A minibinder for Terminal flower 1

The starting design was a helical minibinder of 66 residues, modelled against the seed plant protein Terminal flower 1.

Target sequence: MAKVSDPLVVGRVIGDVIESFSPTVKMTVTYNSNVKDIKSNSSQGQSLKQVYNGHELFPSAVTMKPKVEVHGGDMRSFFTLIMTDPDVPGPSDPYLREHLHWIVTDIPGTTDASFGREVVNYEMPRPNIGIHRFVFLLFKQNRRETVITVPSSRDRFSTRKFAEENELGLPVAAVFFNAQRETAARRR

Starting binder: MSYTDEELEELARALLAAETEEERGVASTLFVFARYATEGISPRTEREYELIRQGRFDELEAYLNQ

A model of the two together, with the target as the first chain:
Amino acid sequence: MAKVSDPLVVGRVIGDVIESFSPTVKMTVTYNSNVKDIKSNSSQGQSLKQVYNGHELFPSAVTMKPKVEVHGGDMRSFFTLIMTDPDVPGPSDPYLREHLHWIVTDIPGTTDASFGREVVNYEMPRPNIGIHRFVFLLFKQNRRETVITVPSSRDRFSTRKFAEENELGLPVAAVFFNAQRETAARRR
Amino acid sequence: MSYTDEELEELARALLAAETEEERGVASTLFVFARYATEGISPRTEREYELIRQGRFDELEAYLNQ
Repeated sequence: MAKVSDPLVVGRVIGDVIESFSPTVKMTVTYNSNVKDIKSNSSQGQSLKQVYNGHELFPSAVTMKPKVEVHGGDMRSFFTLIMTDPDVPGPSDPYLREHLHWIVTDIPGTTDASFGREVVNYEMPRPNIGIHRFVFLLFKQNRRETVITVPSSRDRFSTRKFAEENELGLPVAAVFFNAQRETAARRR
Repeated sequence: MSYTDEELEELARALLAAETEEERGVASTLFVFARYATEGISPRTEREYELIRQGRFDELEAYLNQ
């Protein structure tokens, strides 16, 4: 079999960050990078990069927060989005696991993260040591304003503990990409 | 965190068996992550990474079989 069975399992996002769960909502994460390619046929001069599990993105493609669409629920359903890096300072010895990159709460179903409340501002990925996983997790809230705690630090963040403390349950969607420090050779 | 030799071999086989650029991209990224997570920086991880980035998969297969 040529394909990886489940990148969340094989890539150990399940295990290192979250427990096994049943996906019930589709979440799409799309980065809109500013492309200055003079030979491009793009009418907008932009490059859209959708996150697929296990794919690699360059740090330069993920400097600005992405569009995160929630395809499910209804306008009376609310969701919490969390973005973390479990591989800090590096994946072989991640003693600062997890590094928190983003929290958006109260996202109405059928909308996107821009309709929610940004509790922790987006911090661009800056992987320095090795290859890091950058994990997006979506949780269904029991009600509007379910999230009442504010993390005091981005380092040593625990997705499991945060979800438990705020009654978020298991994730309803997850996606991740890998990134590592860019080199001149890779850009060629 | 570490991957077993069997898990790494399975990831390597998936990479070498990939038929599309998309499949190859996913498989290579997961393999490189898994090797780095297990060993950190080493002559093996650097050599594997070099071969993968350059698309030298026949040489990668030979290297892995040593």

The binder's second helix made most of the interface. Along it, Glu23 paired with target Lys3, Thr29 lay against target Glu56 and Asn178, and Val32 touched target Ile131. Binder Phe33 sat among the target's Asp87, Pro91, Ile131 and Arg133, with binder Tyr36 against target Gly130. On one flank, the binder's first three residues and Glu7 gathered around target Arg12. On the other, Tyr49 and Arg53 of its third helix reached target Gln180 and Arg186. Nothing was tested at the bench, so all structures and effects on binding are a model's predictions.

1. Ser2Trp/Tyr49Leu was predicted to impair binding relative to the start. Binder residue 2 kept its backbone hydrogen bond to target Arg12, and the large indole added no steady contact. Leu49, lacking tyrosine's hydroxyl and reach, lost the hydrogen bond to target Gln180 and only grazed it. Either change could have been responsible, and the start remained the running best.

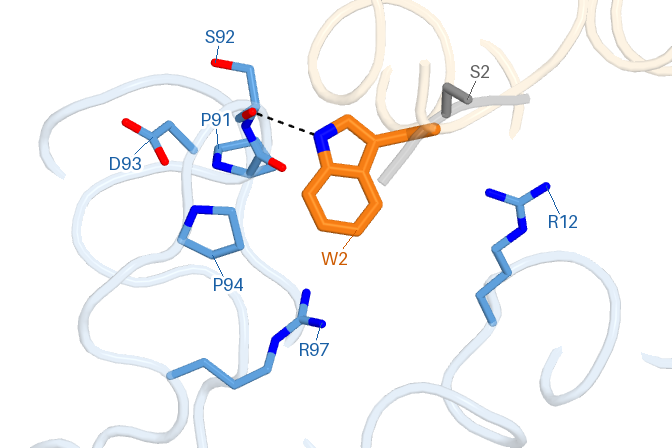
Ser2Trp near target Arg12, Pro91 and Pro94, with the old side chain gray, the new one orange and target residues blue. The close-ups each come from a single predicted structure, whose polar contacts are dashed; the discussion ignores those that don't recur across predictions.

2. Tyr3Leu/Tyr36Ala sent computed binding sharply down. Binder Tyr3 had rested on target Arg12 and hydrogen-bonded to the backbone of target Val10, while Tyr36 had covered target Gly130. Leucine cannot make that side-chain bond, and alanine offers little surface to lay over a glycine. The model could not place this design reliably, so the two losses could not be weighed separately.

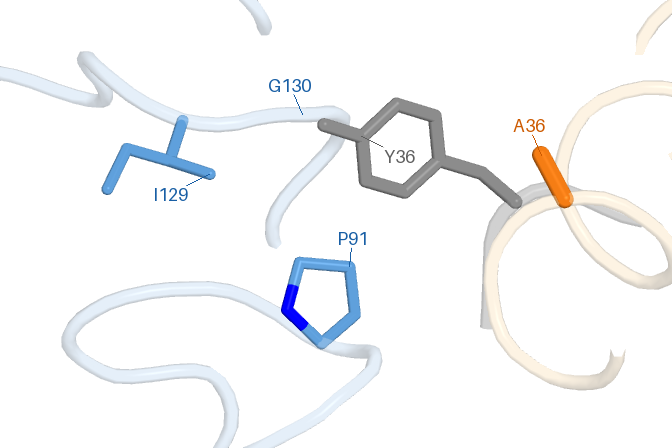
Tyr36Ala laid onto the earlier design's pose, beside target Pro91, Ile129 and Gly130.

3. Arg53Glu left computed binding about the same. It removed a positive charge from beside target Arg186, but the glutamate merely leaned on that arginine without forming a salt bridge. Charge at this edge seemed to matter little, and the change was not kept.

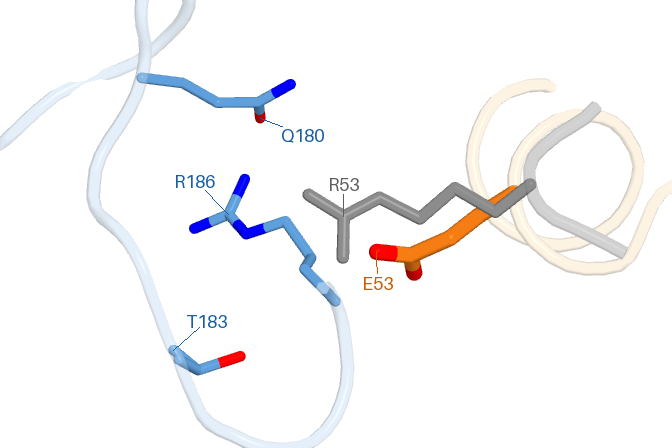
Arg53Glu with target Gln180, Thr183 and Arg186.

4. Ala37Phe was strongly disfavored by the calculation. The binder's alanine had only brushed target Pro91 and Ser92, and with phenylalanine there, no dependable binding position emerged. The gap beside that target loop was probably too narrow for a ring.

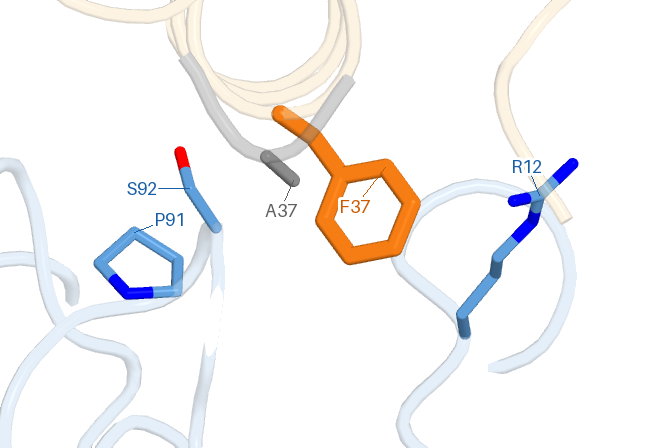
Ala37Phe with target Arg12, Pro91 and Ser92.

5. Val32Ile/Tyr49Leu was predicted to improve binding and became the running best. Binder Ile32 stayed against target Ile131, offering an extra carbon to a hydrophobic partner, while Leu49 again gave up the hydrogen bond to target Gln180. A snugger fit at Ile131 is a plausible explanation, although neither change was tried alone. Evidently the Gln180 bond could be spared.

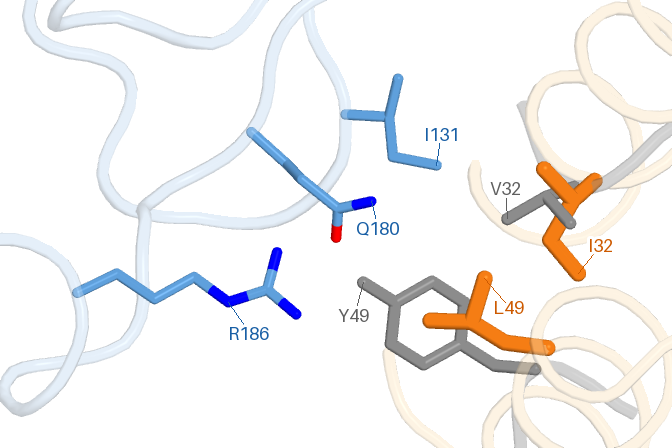
Val32Ile and Tyr49Leu with target Ile131, Gln180 and Arg186.

6. Glu7Lys/Thr29Ala was expected to hurt badly. In the running best, binder Glu7 formed a salt bridge with target Arg12, and Thr29 hydrogen-bonded to the backbone of target Gly54 while touching Asn178. Lysine would bring a like charge toward the arginine, and alanine has no hydroxyl to offer. Either might explain why the modelled arrangement became uncertain.

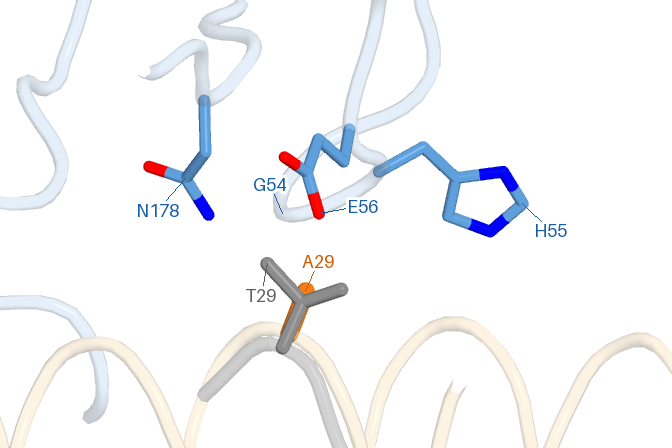
Thr29Ala with target Gly54, His55, Glu56 and Asn178.

7. With Glu10Gln/Ala37Thr, computed binding fell steeply, and the model settled on no convincing complex. Binder Glu10 had made no consistent contact with the target, so suspicion fell on position 37, where a branched threonine might crowd target Pro91 and Ser92. An effect of Gln10 on the binder's own helix could not be excluded.

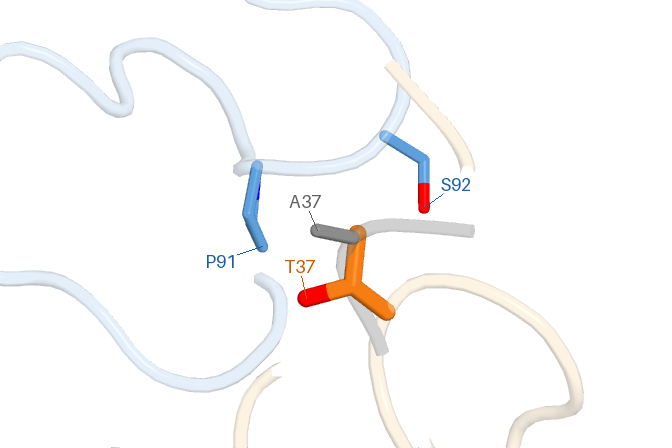
Ala37Thr beside target Pro91 and Ser92.

8. The calculation favored Ser2Ala/Glu23Asp, and both changes were carried forward. Binder Ala2 preserved the hydrogen bond to target Arg12, which needed only the backbone. Glu23 had no lasting contact in the running best, despite its pairing in the start, whereas Asp23 lay against target Lys3 and formed a salt bridge. The shorter acid may have held its charge in place better, though the alanine could also have contributed.

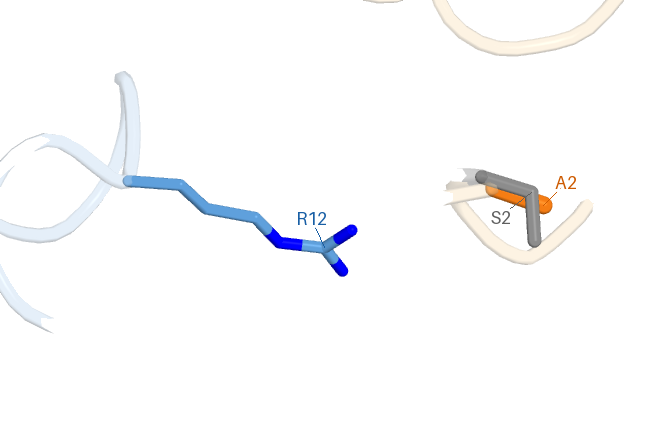
Ser2Ala beside target Arg12.

9. Phe33Val was predicted to impair binding severely. The binder's ring had fitted against target Pro91 and Ile131 and the charged side chains of Asp87 and Arg133. Valine is also hydrophobic but lacks the length and flat face to span that site, and the design could no longer be placed with confidence. This lone change pointed to Phe33 as an anchor.

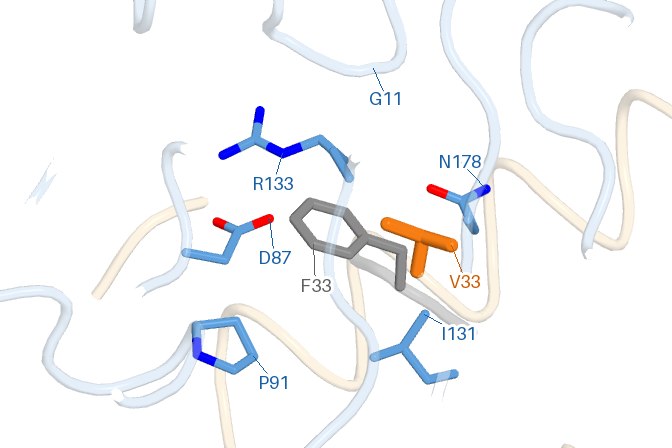
Phe33Val among target Asp87, Pro91, Ile131 and Arg133.

10. Tyr3Trp/Thr29Val was heavily disfavored, leaving no trustworthy model of the complex. Both changes removed a hydroxyl from the binder. Tryptophan stayed aromatic but was unlikely to reproduce tyrosine's bond to the backbone of target Val10. Valine kept threonine's shape but would present a methyl to target Gly54 and Asn178. How the cost divided between them was unclear.

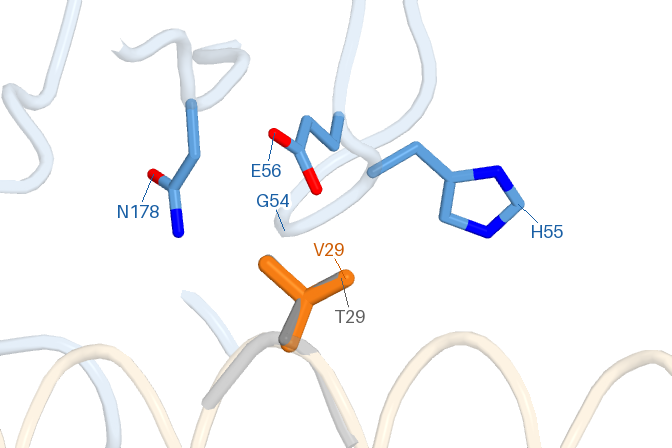
Thr29Val with target Gly54, His55, Glu56 and Asn178.

11. Computed binding dropped a long way with Glu7Lys/Asp23Tyr. The changes removed the acids that paired with target Arg12 and Lys3, and the binder's placement became unreliable. Both designs carrying Lys7 had now fared very poorly, consistent with repulsion from Arg12, but each had a second change.

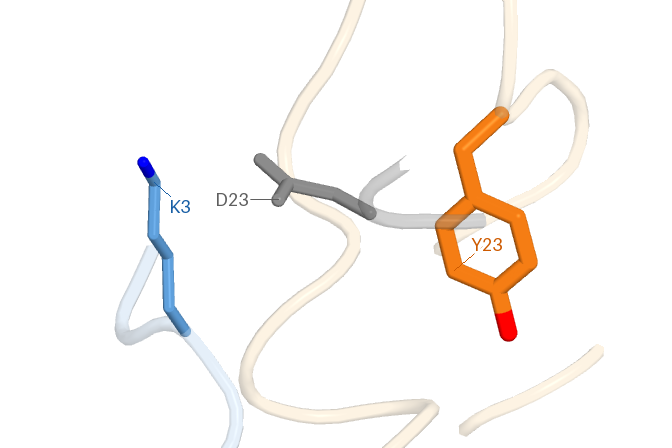
Asp23Tyr laid onto the earlier design's pose, beside target Lys3.

12. Met1Gln/Ile32Ala was expected to hurt. Binder Gln1 gained a backbone hydrogen bond to target Arg12, which methionine had only skimmed, but Ala32 scarcely reached target Ile131. Elsewhere, binder Val26 left target Gly54, and binder Arg53 bonded to the backbone of target Ala184 while nearing the like charge of Arg187. Lost hydrophobic contact at position 32 would fit design 5, though it was not isolated here either.

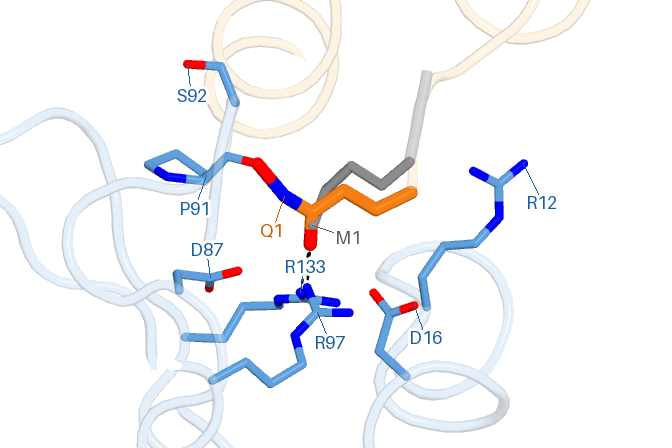
Met1Gln near target Arg12, Asp16, Pro91 and Arg133.

13. Thr29His was predicted to weaken binding greatly. Threonine had nestled against target Gly54 and Asn178, whereas histidine lay against target Glu56 instead, and binder Val26 also lost its contact with Gly54. The ring was probably too bulky for the helix to sit as closely as before.

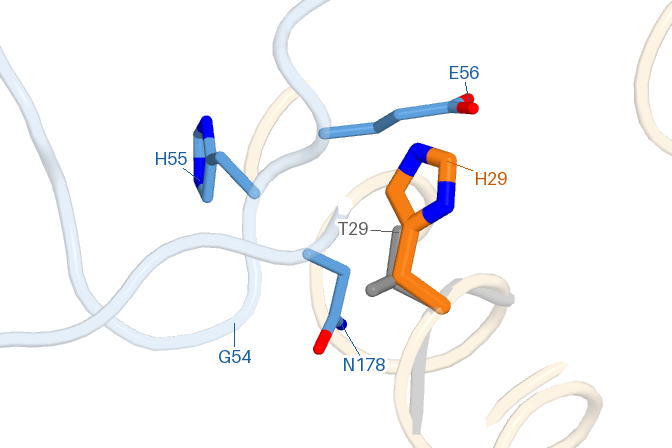
Thr29His with target Gly54, His55, Glu56 and Asn178.

14. The calculation came out strongly against Tyr36Gly/Ala37Val and gave no secure placement. Glycine removed the binder ring that had covered target Gly130 and Ile131, and it tends to loosen helices. Valine added bulk beside target Pro91 and Ser92. All the larger residues tried at position 37 had accompanied steep declines, though only phenylalanine was tried alone.

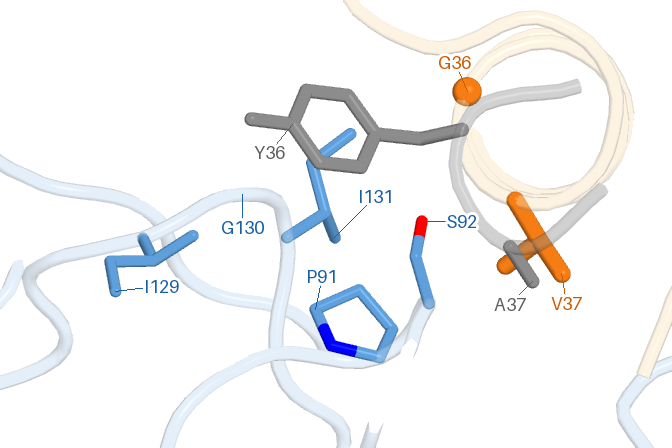
Tyr36Gly and Ala37Val with target Pro91, Ser92, Gly130 and Ile131.

15. Thr29Ser was predicted to improve binding and became the running best. Binder Ser29 hydrogen-bonded to both the backbone of target Gly54 and target Asn178. In addition, binder Glu22 and Val26 gained contact with target Tyr52, and binder Leu30 with target Phe176. Shedding the methyl while keeping the hydroxyl probably let the helix settle in. A need for a small hydroxyl side chain would also fit the results with alanine, valine and histidine.

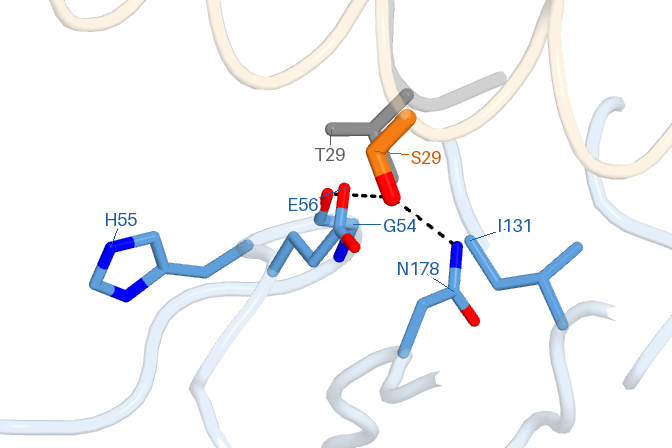
Thr29Ser with target Gly54, Glu56, Ile131 and Asn178.

Design 15 was the best overall, carrying Ser2Ala/Glu23Asp/Thr29Ser/Val32Ile/Tyr49Leu. Its interface was modelled with confidence, and its predicted binding was far better than that of the start.

Final binder: MAYTDEELEELARALLAAETEEDRGVASSLFIFARYATEGISPRTERELELIRQGRFDELEAYLNQ

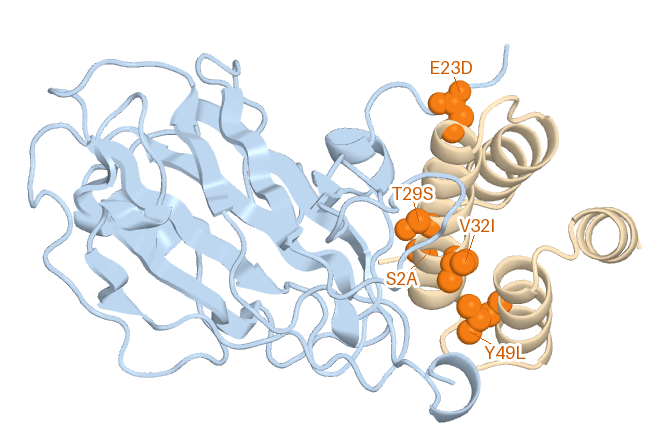
The final complex, with the target pale blue, the binder pale orange and side chains that differ from the start as orange spheres.

For this target, the predictions favor a closely seated second helix. The clearest preferences are phenylalanine at binder position 33, filling the site between target Pro91, Ile131 and Arg133, and serine at 29, bonding to target Gly54 and Asn178. They also favor keeping alanine at 37, beside target Pro91 and Ser92. Binder Leu30 adds hydrophobic contact with target Val4, Pro7, Val10 and Phe176, though it was never varied.

On the less direct evidence of paired changes, the predictions favor isoleucine at binder position 32 against target Ile131, tyrosines at 3 and 36, and acids at 7 and 23 facing target Arg12 and Lys3. Position 2 binds through its backbone and can stay small, while 49 and 53 appear more forgiving. The things to avoid are bulk at 29 or 37, a small side chain at 33 and, probably, lost hydroxyls at 3 or 29 and positive charge facing Arg12.